Edits to a nanobody designed against an RcnB family protein

The target is an RcnB family protein from Sphingomonas rhizophila.

Target sequence: MSRVFRETRRDMTVRDRWNSDWRNDRRYDWRRYRDYNRSLFYLGSYYDPFGYGYNRFQIGWSLWPSYYGQNYWINDPWQYRLPPAYGPYRWVRYWDDALLVNVYTGEVVDVLYSFFW

Starting nanobody, numbered sequentially: QVQLQESGGGLVQAGGSLRLSCAASGRTSSIKVMGWFRKAPGKEREFVAAIPWRGDSTYYADSVKGRFAFSRDNAKNTVYLQMNSLKPEDTAVYYCVATRNPFTIGVSENHYDYWGQGTQVTVSS

Modelled complex:
């Protein structure tokens, strides 16, 4: 059960793989930016694509495509001081969270809980 | 406290079709996703397909896309796997599975809380 095939794709594309080092980059200090820009982070009502309530989504989960349909995309991550999504990745809204999702597999590869109000 | 009962397995020639059914009973209101796994001799269990109890999404393993169609009848608490263009490599025991977690496509067997007993599908050449 503990085979780790999922983590081993680090050969020729290692630098293109998503990692959380962006959190140490001062350009993306979203916590401080949000404190100065509170109204920007208030997005209003969220409608779950299946009618369910909130659940704390975790890195490694493979979501149903409805959760990362284009309606939920954060089209300008910089607006919220998030790093650009590259390759298969897109930032998406889930309730008050921001998720980084591989839109080909549905895999959550990064999460910011309680990012929005 | 959920029981899953498969039916519809059997012997079929290559190129043929079978329709598997899985009926859920017990505390079925807790079921949010149903799916199928299969186990062929000498191979690990393999994800086949999953369907959420709400919405119209269905997810298939690459090896069966375009040949298998997964559907549900919520009124009967039953799901159906229509298997077309069957190949000898589709020979396996097929397990109906279910989970209370509505949020994920459960491609890993440990995502599923409930497992049926399995039904044998044999595809002869």
């Amino acid at each position: 059960m503990s085979r780790v095939f999922r983590e081993t794709r680090r050969d020729m594309t290692v630098r293109d793989r998503w990692n959380s080092d962006w959190r140490n980059d001062r350009r993306y200090d979203w916590r401080r930016y949000r404190d100065y820009n509170r109204s920007l982070f208030y997005l209003g009502s969220y409608y779950d694509p299946f009618g369910y309530g909130y659940n704390r989504f975790q890195i490694g989960w493979s979501l149903w495509p409805s959760y990362y349909g284009q309606n939920y995309w954060i089209n300008d991550p910089w607006q919220y001081r998030l790093p650009p999504a590259y390759g298969p990745y897109r930032w998406v809204r889930y309730w008050d969270d921001a998720l980084l999702v591989n839109v080909y597999t549905g895999e959550v590869v990064d999460v910011l809980y309680s990012f929005f109000w | 406290q959920v029981q899953l009962q498969e039916s519809g397995g059997g012997l079929v020639q290559a190129g043929g079709s079978l329709r598997l059914s899985c009926a859920a009973s017990g505390r079925t209101s807790s079921i949010k996703v149903m799916g199928w796994f299969r186990k062929a001799p000498g191979k690990e269990r393999e994800f086949v397909a999953a369907i959420p109890w709400r919405g119209d999404s269905t997810y298939y393993a690459d090896s069966v896309k375009g040949r298998f169609a997964f559907s549900r009848d919520n009124a009967k608490n039953t799901v159906y796997l229509q298997m077309n263009s069957l190949k000898p490599e589709d020979t396996a025991v097929y397990y109906c599975v279910a989970t209370r977690n509505p949020f994920t496509i459960g491609v890993s067997e440990n995502h599923y809380d409930y497992w049926g007993q399995g039904t044998q599908v044999t595809v002869s050449s």

All structures and outcomes described here are model predictions, and none has been checked by experiment.

The first mutant, R54Y+S57N+F103Y, scores far below the starting design. In the starting binder, CDR2 residues R54 and S57 hydrogen-bond to the target's F50 backbone and S66, respectively, while F103 in CDR3 sits among target Y52, N55, F57 and Y67. The mutant cannot be placed reliably, and no single edit can be blamed.

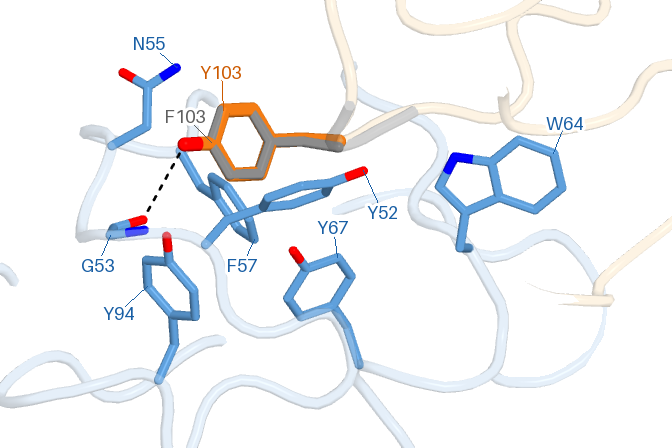
F103Y near target Y52, F57 and Y67, with the old side chain in gray, the new one in orange and target residues in blue. Throughout, dashed lines are the polar contacts of just the one model drawn; some don't hold up in repeat predictions, and the text doesn't count them.

V33M greatly reduces predicted binding. The original CDR1 valine rests against target W64, and methionine yields no dependable complex, suggesting that a longer side chain does not fit beside this ring.

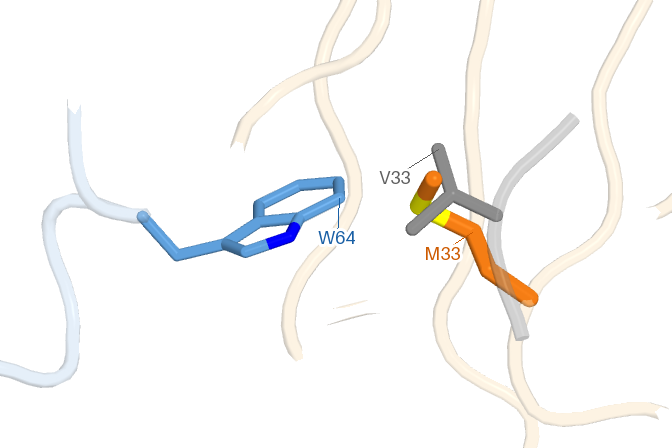
V33M beside target W64.

With A50V+S57V+Y59F, predicted binding is again much reduced. In CDR2, A50 and S57 contact target W64, and Y59 grazes it. The valines may crowd the ring, and V57 lacks the hydroxyl that can bond to target S66, but the mutant's placement is too uncertain to check either idea.

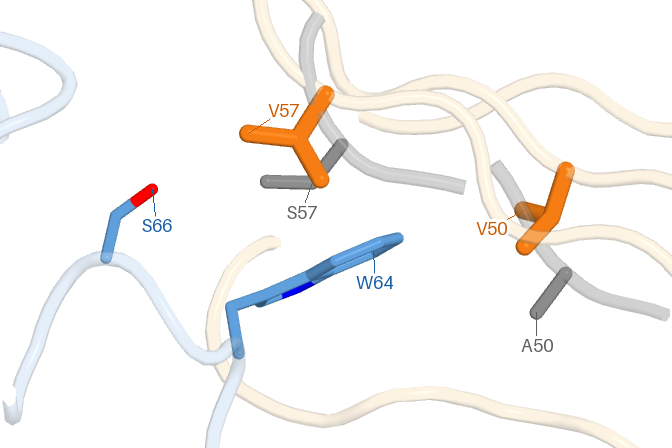
S57V and A50V near target W64 and S66.

The mutant F103L falls far below the starting design. No reliable arrangement replaces the phenylalanine's contacts with target Y52, N55, F57 and Y67. Leucine is also hydrophobic, so this largely aromatic site probably depends on the size and flat shape of the ring.

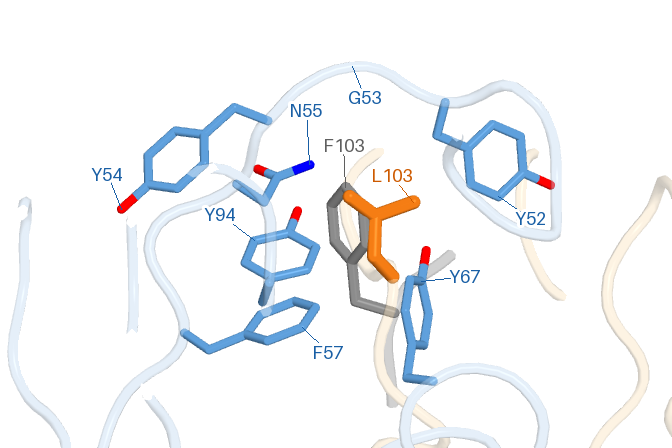
F103L among target Y52, N55, F57 and Y67.

P52N+T104A+I105F reduces predicted binding. In CDR2, N52 keeps the proline's contact with target W64 but not F50. In CDR3, A104 touches target W61 and L63 and loses the threonine's backbone hydrogen bond to W64, while F105 preserves the backbone pairing with target S62. The binder shifts, breaking the hydrogen bonds from its R54 and S57, which may contribute to the decline.

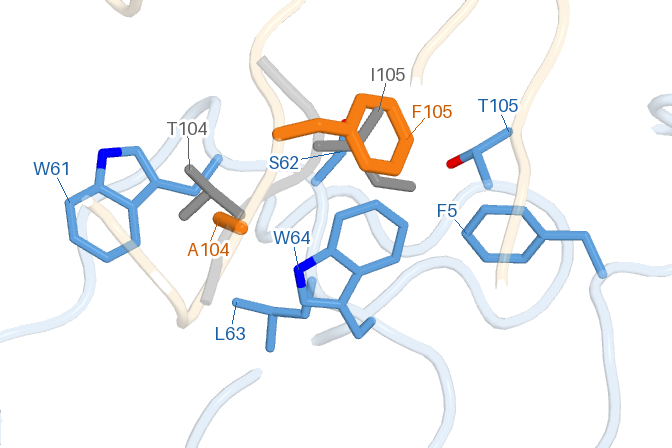
I105F and T104A near target W61, S62, L63 and W64, with the old binder laid onto the new pose.

G55A scores far below the starting design. This CDR2 glycine only brushes target F50, and the mutant has no trustworthy placement, so contacts explain little. The loop may need a backbone shape that glycine adopts more easily.

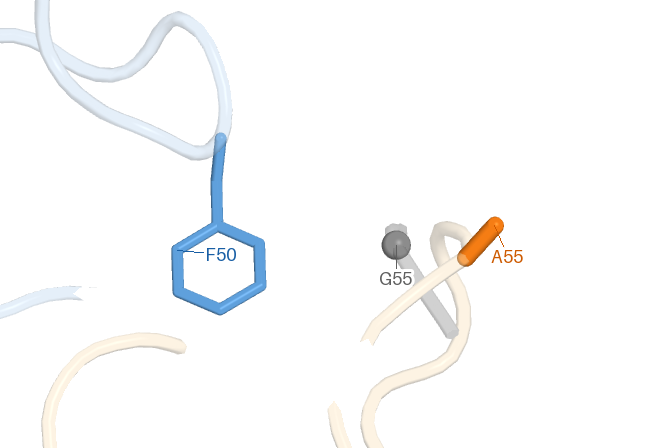
G55A near target F50.

T104A+I105F+H111F improves predicted binding and becomes the running best. CDR3 position 111, previously without a steady partner, now lays a phenylalanine against target W61. A104 again meets target W61 and L63, and F105 meets S62 and W64. As the binder shifts, its N101 reaches W61, Y59 settles against W64 and F103 pairs with the W64 backbone, although P52 and R54 release target F50. The earlier mutant sharing T104A+I105F points to H111F as helpful, but it also carried P52N, so the comparison isolates neither edit.

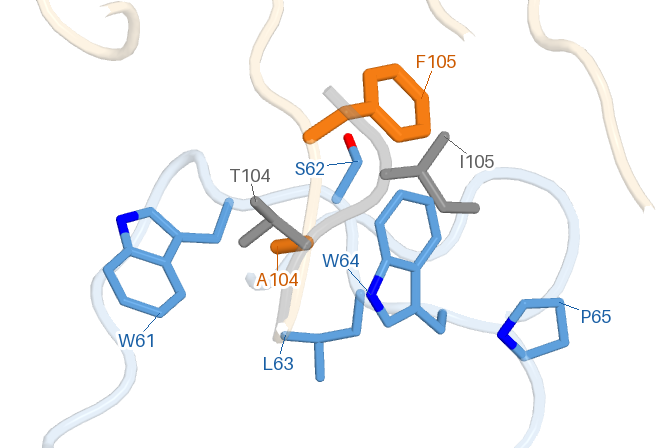
I105F and T104A along target W61, S62, L63 and W64.

N101T+P102F+F103W lands far below the running best. The original CDR3 residues cover target W61, Y52 and the aromatic site around F57 and Y67. Two larger rings and the loss of a stiffening proline could disrupt that fit, though no reliable complex emerges to show it.

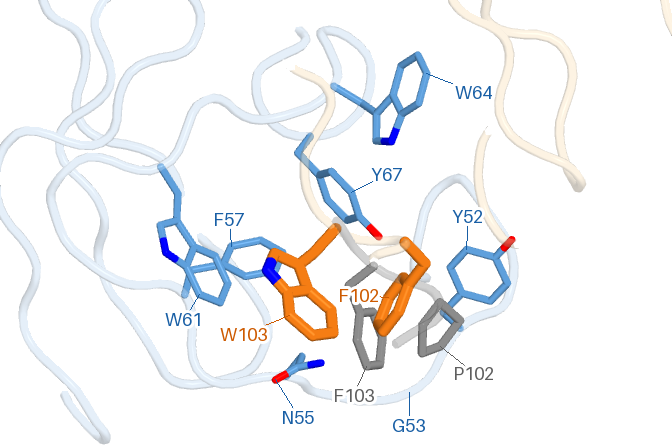
F103W and P102F near target Y52, F57, W61 and Y67.

Predicted binding is greatly reduced by Y59L. The CDR2 leucine retains the tyrosine's contact with target W64 and adds P65, but the binder moves and its F103 loses both backbone hydrogen bonds to W64. A local gain apparently comes at the expense of CDR3 alignment.

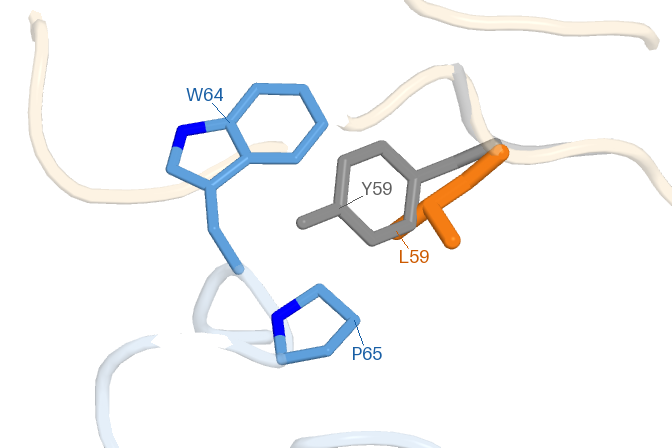
Y59L beside target W64 and P65, with the old binder laid onto the new pose.

The mutant W53L+N101H+F111P scores far below the running best. Binder N101 and F111 both lean on target W61, whereas W53 in CDR2 has no stable partner. Disturbed packing around W61 is a plausible cause, but the edits are not separated and the new geometry is uncertain.

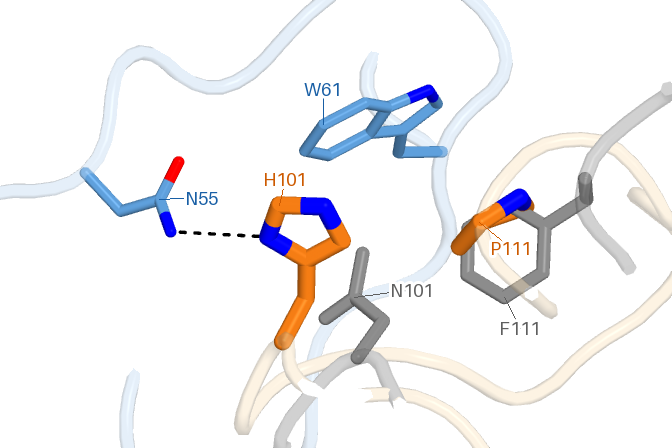
N101H and F111P near target N55 and W61.

A104E sharply reduces predicted binding. The glutamate keeps the alanine's contact with target W61 and gains a backbone hydrogen bond to W64, but leaves L63. The binder also shifts, taking N101 and F111 off target W61 and loosening F105 against S62. A long, charged side chain seems poorly suited to this hydrophobic spot.

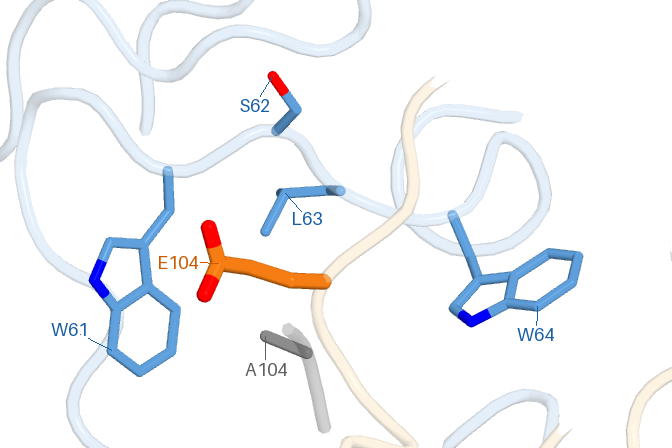
A104E beside target W61, S62, L63 and W64.

V33T scores above the running best and is carried forward. Threonine, unlike methionine, is close to valine in size, and it still touches target W64 while adding a hydroxyl. The binder moves so that S57 replaces Y59 against W64, and P102 and F103 each lose a backbone hydrogen bond to that residue. These contacts do not clearly explain the gain.

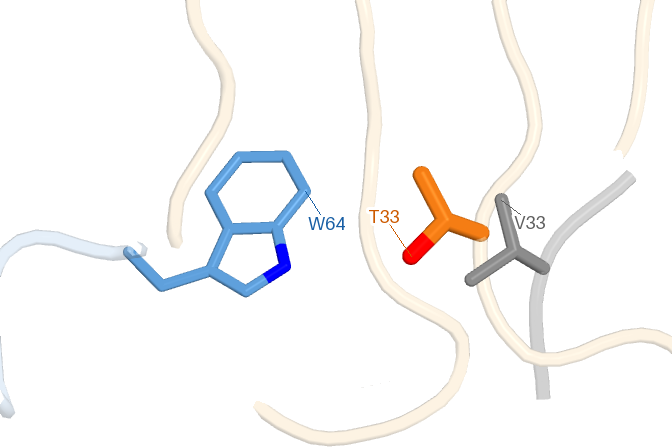
V33T beside target W64.

With the reversion F105I, predicted binding is much reduced. Isoleucine maintains the backbone pairing with target S62 but loses the ring's packing against S62 and W64, although binder P102 regains its hydrogen bond to W64. This single edit shows that F105 matters in the current design, probably through its broader surface.

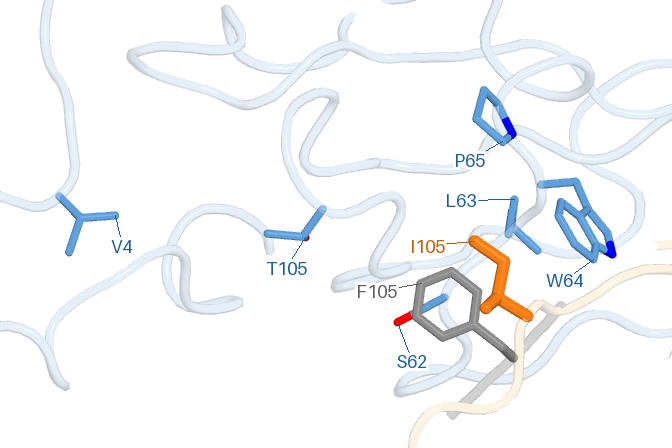
F105I near target S62, L63 and W64.

P102R scores below the running best. Proline and arginine both contact target Y52 from CDR3, and the only contact lost is between binder S57 and target W64. Proline's rigidity may help hold the interface in place.

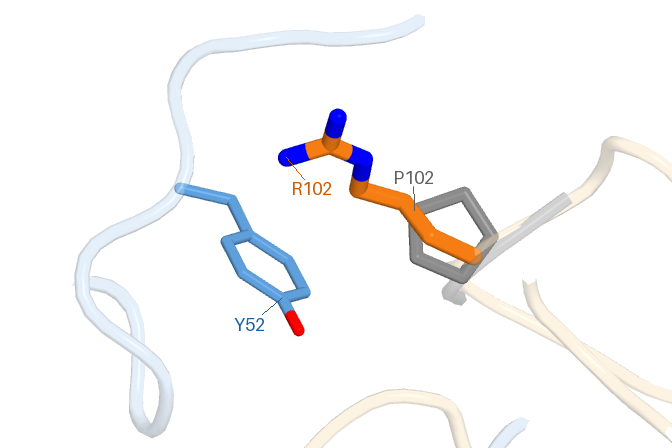
P102R beside target Y52.

P52N alone greatly improves predicted binding and gives a new running best. Asparagine touches target W64 just as proline does, and the gains appear nearby: binder T33 now hydrogen-bonds to W64, and binder W53 lies against target F50 and Y52. Removing the proline may let CDR2 settle closer. The same edit was part of an earlier, lower-scoring mutant that lacked T33 and F111, so its benefit may depend on context.

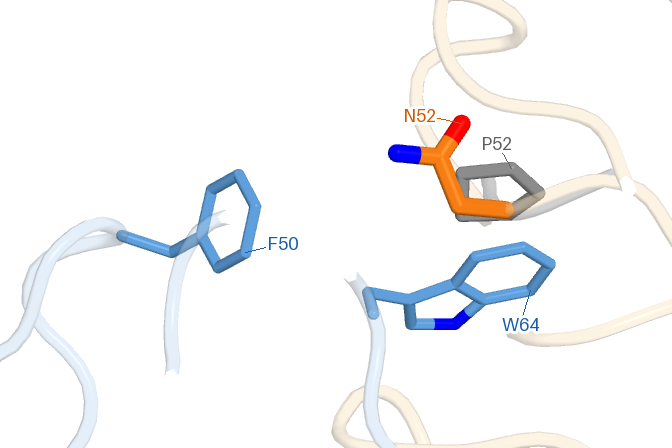
P52N near target F50 and W64.

S57N+P102G+F111G scores far below the running best. The replaced residues contact target W64, Y52 and W61, respectively, and the mutant finds no convincing placement. The two glycines remove contact surface and probably loosen CDR3, though their effect cannot be separated from that of S57N.

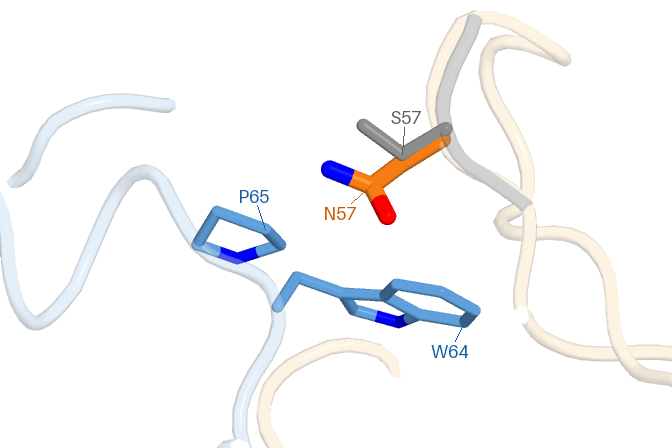
S57N near target W64 and P65, with the mutant laid onto the earlier design's pose.

The best design overall carries V33T+P52N+T104A+I105F+H111F. It scores far above the starting design, and its interface is predicted with confidence.

Final sequence: QVQLQESGGGLVQAGGSLRLSCAASGRTSSIKTMGWFRKAPGKEREFVAAINWRGDSTYYADSVKGRFAFSRDNAKNTVYLQMNSLKPEDTAVYYCVATRNPFAFGVSENFYDYWGQGTQVTVSS

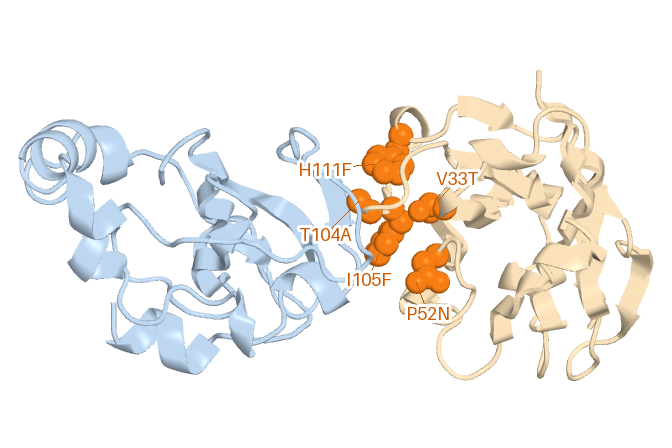
The final complex, with the target in pale blue, the binder in pale orange and side chains that differ from the start as orange spheres.

The predictions favor a binder that covers the target's aromatic residues while pairing its CDR3 backbone with target S62 and W64. In CDR3, this means phenylalanine at 103 among target Y52, F57 and Y67, phenylalanine at 105 against W64, and proline at 102 beside Y52. A small alanine at 104 joins binder N101 and F111 around target W61. In CDR1 and CDR2, compact residues surround target W64, with polar threonine at 33 and asparagine at 52 favored alongside A50 and S57, while binder W53 covers target F50 and Y52. The predictions also favor retaining binder G55 and Y59, and avoiding a long side chain such as methionine at 33, arginine at 102, glutamate at 104, and aliphatic replacements for the rings at 103 and 105.